# A nanobody against a Flavihumifacter-type LytTR protein surface

The nanobody covers a patch of strands and adjoining loops on an HTH LytTR-type domain-containing protein from an unclassified Flavihumibacter. This surface mixes hydrophobic, acidic and basic side chains.

Target sequence: MSTPYYFYRNNGFLMQMHIDVIALLEVNKNYVRFFTKHGQVDIRTTLENALAQLPKNHFIQVHRSYAVPFNQIDRIGKDSLFIFADPNLEIPISRKYYKELLKHIKIIGPDLLEPDQTDENIEL

Starting nanobody: QVQLQESGGGLVQAGGSLRLSCAASGNIKNIFFMGWYRQAPGKEREFVAGIFVGGINYADSVKGRFTISRDNAKNTVYLQMNSLKPEDTAVYYCAAQKLGSTPLYWGQGTQVTVSS

Folding the sequences together gives this model.
């Protein structure tokens, strides 16, 4: 599957953005901040519009202000997640988005049908 | 509030080396950027090197001579400056930025003077 080429406006140029280097999206007022291994880029748009333009099913919104690529999700906790690109960052997950996140991931493990689950990473 | 404390500046002869340190303290959760800027007399403050989410970037003028690193356990960033030139003379400032925050946090600066 080919990935569309993406460009953004910067200093009188259209600059190419490679989608595979994006680690995190953050709402910053009227901008979405794209965190990449080459630095951050602020693009004047909404998170909703940015996600609509990015490849379908590569990114998921986890908070009103945050989206992450699926391949960056290292650990998912009750109220936050961590990304591979920077283990010091703890990205908040709101309850609305947590339920949606669980629908899009596959969980391998024992058949733990008891609701009194002791594994807190699964039960929230 | 993040507090940044630089150290390691001083006087050195051209061709010499210095190592700067910057320790972050206070509310240090979710710092996504730590880096170095410098300001020479009569000039604008300019980017030198920084650690971003998953990567490192250098100003062209210091590539190959300076190396930035971070000790996450100590919340400290280092700038190893090799092959120093008189043009590297400046006040060096540590900077940091947190998720959910727009302004950079700044240290007080440390003087680096490279003599001929």
């Amino acid at each position: 599957m080919s990935t569309p080429y993406y460009f953004y406006r910067n200093n009188g140029f259209l600059m190419q953005m490679h989608i595979d280097v994006i680690a995190l999206l953050e709402v910053n007022k009227n901008y979405v901040r794209f965190f990449t291994k080459h630095g951050q880029v602020d693009i004047r748009t909404t998170l909703e519009n940015a996600l609509a333009q990015l490849p379908k099913n590569h990114f998921i919104q986890v908070h009103r202000s945050y989206a992450v690529p699926f391949n960056q999700i290292d650990r998912i906790g009750k109220d936050s997640l961590f990304i591979f690109a920077d283990p010091n960052l703890e990205i908040p997950i709101s309850r609305k988005y947590y339920k949606e996140l669980l629908k899009h991931i596959k969980i391998i493990g024992p058949d733990l049908l008891e609701p009194d689950q002791t594994d807190e990473n699964i039960e929230l | 509030q993040v507090q940044l404390q630089e150290s390691g500046g001083g006087l050195v002869q051209a061709g010499g080396s210095l190592r700067l340190s910057c320790a972050a303290s206070g509310n240090i959760k979710n710092i996504f950027f730590m880096g170095w800027y410098r300001q020479a007399p009569g000039k604008e403050r300019e980017f030198v090197a920084g650690i971003f989410v998953g990567g490192i970037n250098y100003a062209d003028s210091v590539k190959g001579r300076f190396t930035i690193s971070r000790d996450n356990a100590k919340n400290t960033v280092y700038l190893q400056m090799n092959s120093l030139k008189p043009e590297d003379t400046a006040v060096y400032y540590c900077a940091a930025q947190k998720l959910g925050s727009t302004p950079l946090y700044w240290g007080q600066g440390t003087q680096v003077t490279v003599s001929s």

All structures are computed, and every change in binding reflects a model's assessment of the interface rather than a measurement. Numbering is sequential along each chain. Each round swaps binder residues in the working design, the best so far, mostly within its binding loops, CDR1 to CDR3.

## CDR1 and CDR2 around target Phe35 and Glu90

Round 1 combines Lys29Asp, Ile31Val, Phe52Tyr and Ile56Arg. Binder Lys29 forms a salt bridge with target Glu90, Phe52 rests against target Gly39 and Gln40, and both isoleucines make marginal contact. With these swaps, the binder is expected to bind far less tightly. No reliable pose emerges. Repulsion between Asp29 and target Glu90 may contribute.

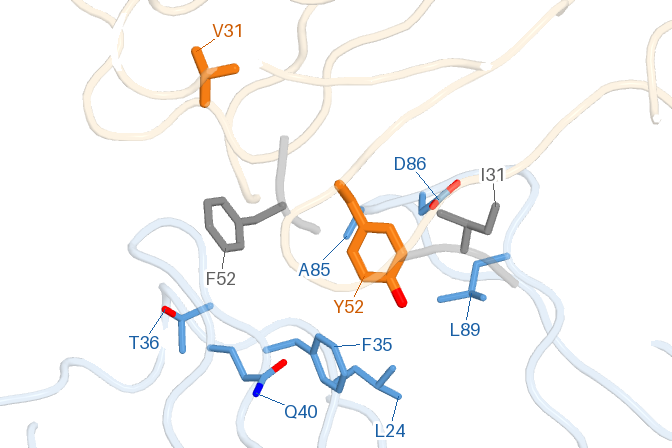
Phe52Tyr and Ile31Val, with old side chains gray, new ones orange, and target residues including Phe35, Gln40 and Leu89 blue. Each close-up shows one of several predicted models, with close polar atoms joined by dashes; the discussion ignores those that don't recur across predictions.

Round 2 makes Asn30Thr, Phe32Lys, Phe52Leu and Lys98Gln. Asn30 hydrogen-bonds to the backbone of target Glu90, Phe32 contacts target Phe35, Gln40 and Leu89, and Lys98 has no steady partner. Under this variant, interaction is predicted to be favoured, and it becomes the working design. Lys32 forms a salt bridge with target Glu26 while still lying against target Phe35 and Leu89. Leu52 meets target Phe35, and binder Arg70 pairs with target Asp86. The new charge pairs may outweigh the lost hydrogen bonds and the closeness of Lys32 to target Arg33, although no swap is isolated.

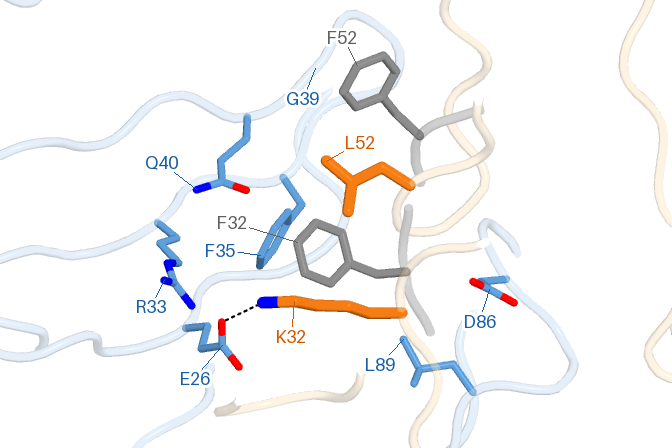
Phe32Lys and Phe52Leu with target Glu26, Arg33, Phe35 and Leu89.

## The binding loops around target Glu26 and Leu89

Round 3 introduces Gly55Arg, Ile56Leu, Leu99Tyr and Gly100Tyr. Gly55 and Ile56 graze target Lys37, Leu99 sits against target Tyr66 and Leu89, and the Gly100 backbone hydrogen-bonds to target Glu26. For this binder, the set greatly hinders predicted binding. Its placement is uncertain, and the added bulk may prevent a close approach.

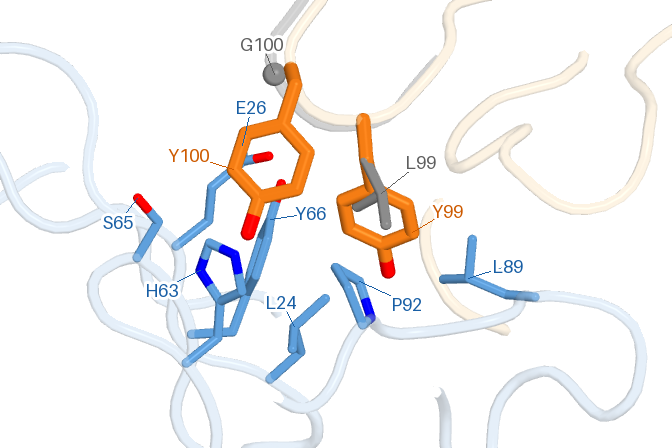
Leu99Tyr and Gly100Tyr laid onto the earlier pose, with target Glu26, Tyr66 and Leu89.

Round 4 pairs Thr30Pro with Lys32Glu. Thr30 brushes target Leu89 and Glu90, while Lys32 pairs with target Glu26. Once both swaps are made, the modelled grip is much looser, with no dependable pose. Glutamate probably turns attraction into repulsion, and proline may distort CDR1.

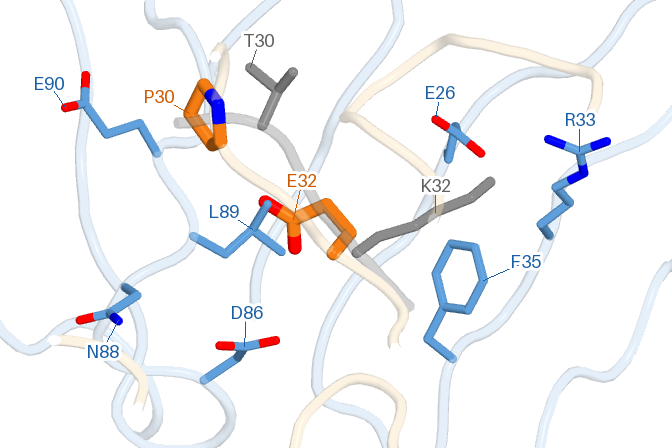
Lys32Glu and Thr30Pro laid onto the earlier pose, with target Glu26, Arg33 and Glu90.

Round 5 changes the same positions through Thr30Ser and Lys32Arg, adding Val53Leu and Gly54Thr. Val53 nestles against target Leu24, Phe35 and Leu89, and Gly54 skims target Ala85 and Asp86. With these swaps, binding is expected to be far weaker. The contacts cannot be assigned, but keeping a positive charge at position 32 is not enough here. The larger side chains may crowd the interface.

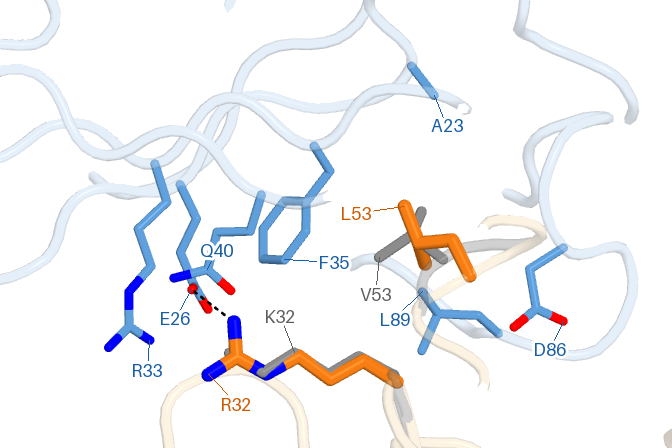
Lys32Arg and Val53Leu with target Glu26, Phe35 and Leu89.

Round 6 makes Gly54Val, Gly55Ala, Gly100Ile and Ser101Met. Of the old residues, Gly100 bonds to target Glu26 and the others touch only lightly. Under this variant, computed interaction is strongly disfavoured, and no clear binding mode appears. Replacing the glycines may cost clearance or backbone freedom, though not necessarily at every position.

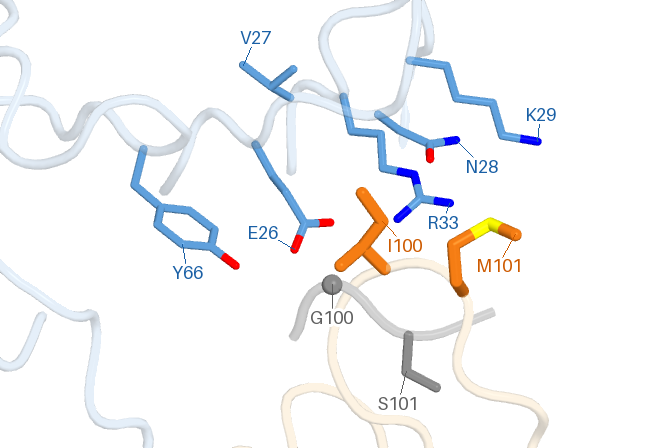
Ser101Met and Gly100Ile laid onto the earlier pose, with target Glu26, Arg33 and Tyr66.

Round 7 tests Leu52Asn and Leu99Ile. Leu52 contacts target Phe35, and Leu99 contacts target Tyr66 and Leu89. The pair is predicted to hinder binding severely. Those contacts nevertheless persist, Asn52 hydrogen-bonds to target Gln40, and Ile99 reaches target Ile91. Binder Asn72 loses its packing against target Asn88, but the contacts do not explain so large a decline.

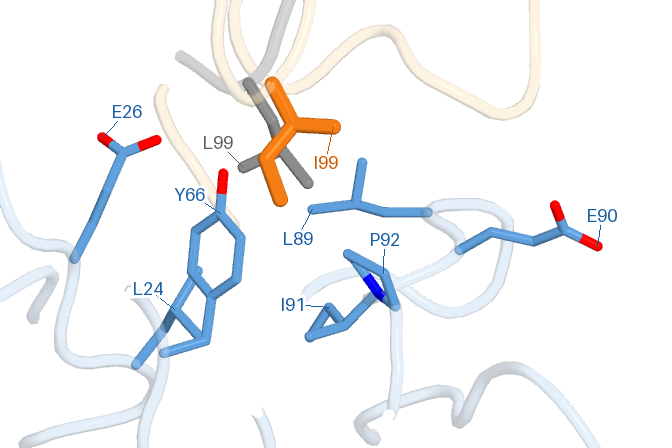
Leu99Ile with target Tyr66, Leu89 and Ile91.

Round 8 combines Ile56Gln, Asn57Tyr, Leu99Met and Gly100Val. Ile56 and Asn57 skirt the target's Lys37–Gly39 loop, while Leu99 and Gly100 meet target Tyr66, Leu89 and Glu26. Once these are made, the binder is expected to grip far more loosely than the working design. No trustworthy pose results; one possibility is that branched valine disturbs the backbone hydrogen bond at position 100.

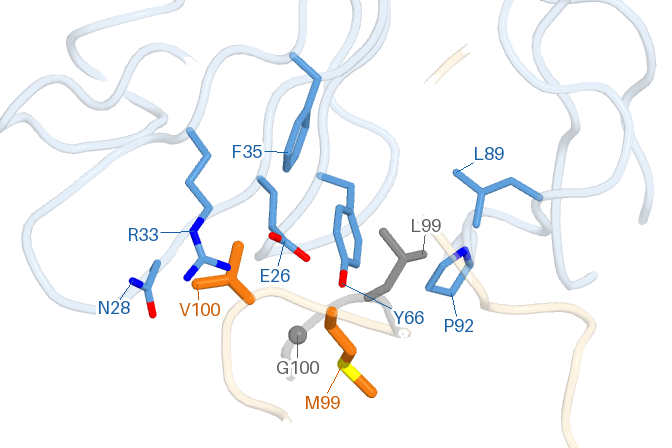
Gly100Val and Leu99Met laid onto the earlier pose, with target Glu26, Tyr66 and Leu89.

## The target's Lys37 and Glu90 loops and nearby strands

Round 9 makes Lys29Ile and Asn57Thr. Lys29 lies against target Glu90, their backbones hydrogen-bonded, and Asn57 grazes target His38 and Gly39. With this pair, the binder is expected to bind less tightly. The contacts are unchanged and leave the result unexplained, although losing a positive charge near an acidic loop may matter.

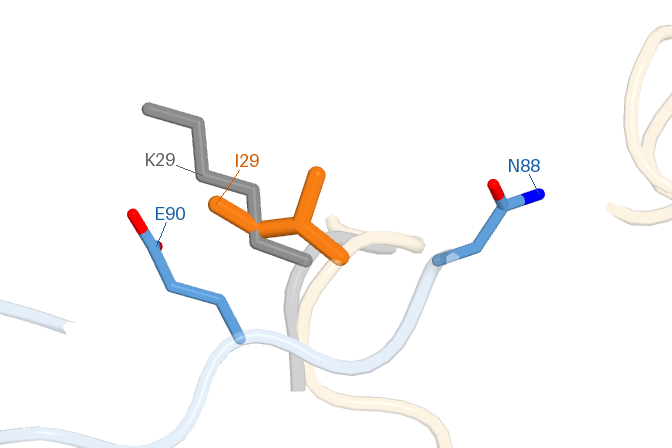
Lys29Ile with target Asn88 and Glu90.

Round 10 introduces Val53Phe and Gly55Ser. Val53 occupies the patch of target Leu24, Phe35 and Leu89, and Gly55 brushes target Thr36 and Lys37. Under this variant, interaction is predicted to be heavily disfavoured. The binder cannot be placed reliably, perhaps because a phenyl ring exceeds the space that valine fills.

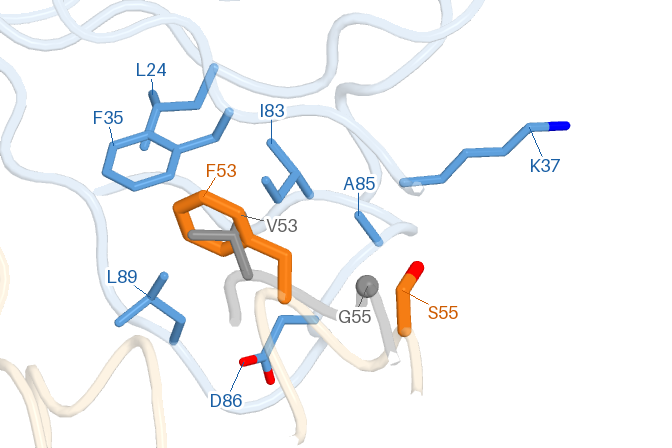
Val53Phe and Gly55Ser with target Leu24, Phe35, Lys37 and Leu89.

Round 11 pairs Gly55Ala with Thr102Asp. Gly55 only just reaches target Lys37, as Thr102 does target Arg33. For this binder, the pair helps predicted binding and is carried forward. Ala55 now rests against target Lys37, and Asp102 forms a salt bridge with target Arg33. The added methyl group, the complementary charge or both could account for the gain.

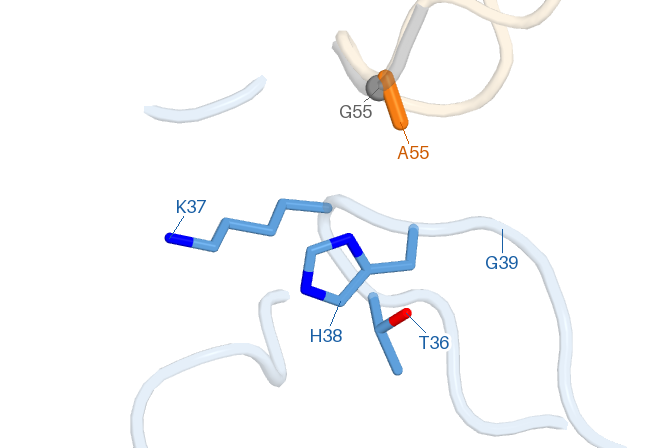
Gly55Ala with target Thr36, Lys37, His38 and Gly39.

## Binder position 32 and the strand face

Round 12 makes Lys32Phe, Leu52Gly, Ala55Gly and Asp102Thr. Lys32 and Asp102 pair with target Glu26 and Arg33, Leu52 contacts target Phe35 and Gln40, and Ala55 meets target Lys37. Once these are made, the computed grip is far looser. The binder shifts, bringing Phe32 against target Val21, Ala23, Lys37 and Ala85, and Thr102 to target Asp74. Both salt bridges disappear, as does that of binder Arg70. Removing the charges and the leucine together probably unseats the binder.

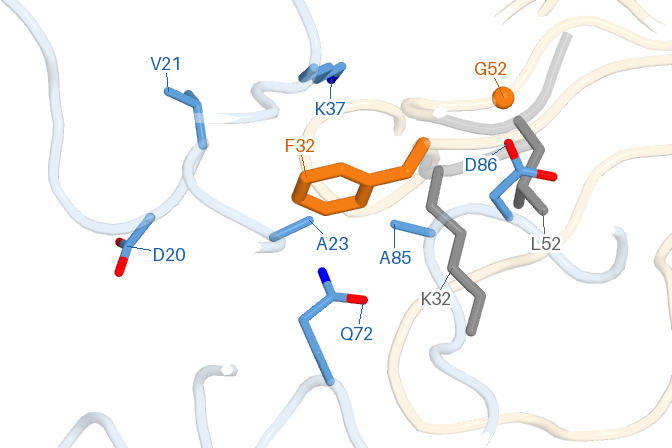
Lys32Phe and Leu52Gly with target Val21, Ala23, Lys37 and Ala85, the old binder laid onto the variant's pose.

Round 13 tests Lys32Tyr and Leu99Val. Lys32 pairs with target Glu26, and Leu99 now spans target Tyr66, Leu89 and Ile91. With these swaps, much weaker binding is expected, and the pose is unresolved. Tyrosine cannot supply the salt bridge, and valine may be too short for the hydrophobic patch.

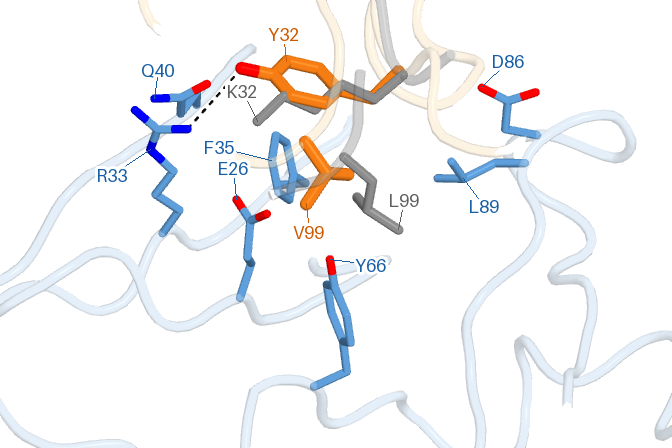
Lys32Tyr and Leu99Val with target Glu26, Phe35, Tyr66 and Leu89.

## CDR2 and CDR3 around target Gly39 and Arg33

Round 14 combines Ile31Val, Ile56Leu, Asn57Leu and Leu104Phe. Ile31 grazes target Asp86 and Leu89, Asn57 skims target His38 and Gly39, and the others lack steady partners. Under this variant, modelled interaction is favoured, and all the swaps join the working design. Leu57 settles against target Gly39, the binder's Gly54 backbone hydrogen-bonds to target Asp86, and the other new residues make little or no contact. A closer CDR2 fit is plausible, but no single swap can be credited.

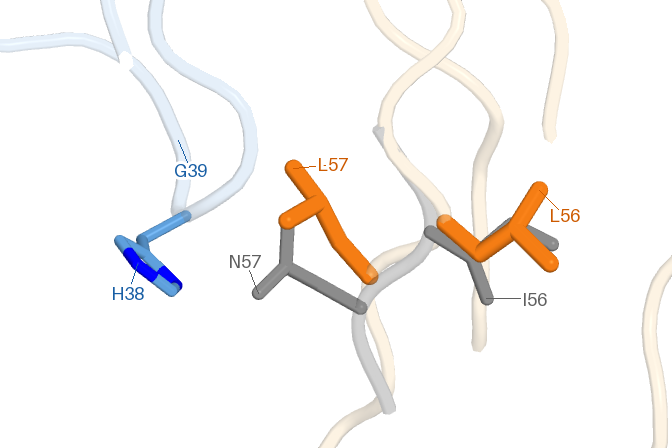
Asn57Leu and Ile56Leu with target His38 and Gly39.

Round 15 makes Val53Lys and Asp102Gln. Val53 contacts target Leu24, Phe35 and Leu89, and Asp102 pairs with target Arg33. The swaps are predicted to hinder binding greatly, leaving no credible pose. Likely costs are a charge on a hydrophobic patch and a lost salt bridge.

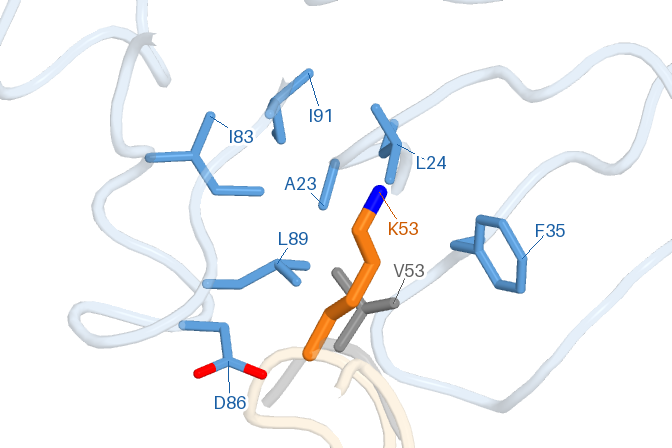
Val53Lys laid onto the earlier pose, with target Leu24, Phe35 and Leu89.

Round 16 pairs Leu57His with Leu99Tyr. Leu57 rests on target Gly39, and Leu99 on target Tyr66, Leu89 and Ile91. Once both are made, the binder is expected to grip much more loosely. His57 makes only glancing contact, and Tyr99 trades target Ile91 for a hydrogen bond to the backbone of target Glu90. Binder Asp102 loses its salt bridge, suggesting that the larger ring displaces CDR3.

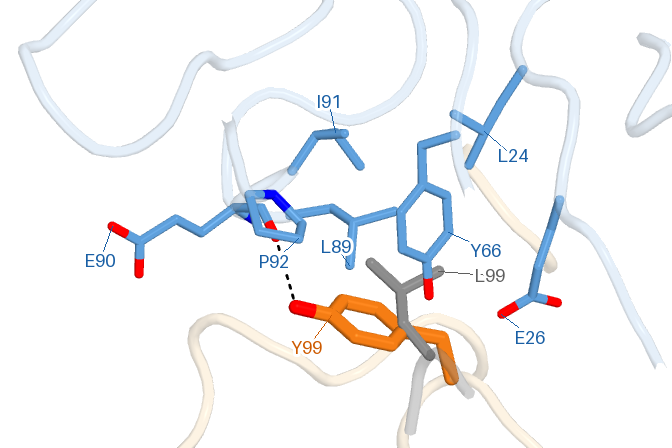
Leu99Tyr with target Tyr66, Leu89, Glu90 and Ile91.

## The whole interface

The best design comes from round 14 and carries the swaps of rounds 2, 11 and 14. Its interface is confidently modelled, and its predicted binding is far better than that of the starting nanobody.

Final sequence: QVQLQESGGGLVQAGGSLRLSCAASGNIKTVKFMGWYRQAPGKEREFVAGILVGALLYADSVKGRFTISRDNAKNTVYLQMNSLKPEDTAVYYCAAQQLGSDPFYWGQGTQVTVSS

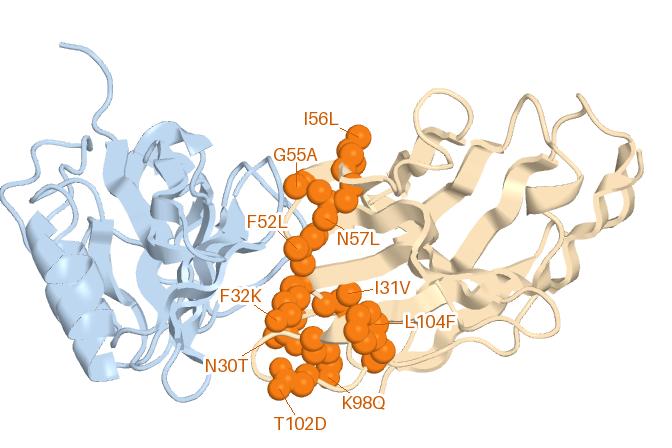
The final complex, with the target pale blue, the binder pale orange and side chains that differ from the start as orange spheres.

The predictions favour modest aliphatic side chains on the target's hydrophobic surface: binder Leu52 on target Phe35, Val53 on target Leu24, Phe35 and Leu89, and Leu99 on target Tyr66, Leu89 and Ile91. Binder Ala55 and Leu57 extend this contact to target Lys37 and Gly39.

Around these they favour complementary charges, with binder Lys32, Arg70 and Asp102 facing target Glu26, Asp86 and Arg33, respectively. They also favour keeping binder Lys29, Gly54 and Gly100, whose backbones hydrogen-bond to the target, while framework Asn72 and Asn75 hold target Asn88.

Disfavoured variants put acids at binder positions 29 or 32, bulk or charge at 53, or side chains at 54 or 100, or they replace Lys32, Leu52 or Leu99, sometimes conservatively. Because every round changes several residues, these preferences remain inferences from combinations.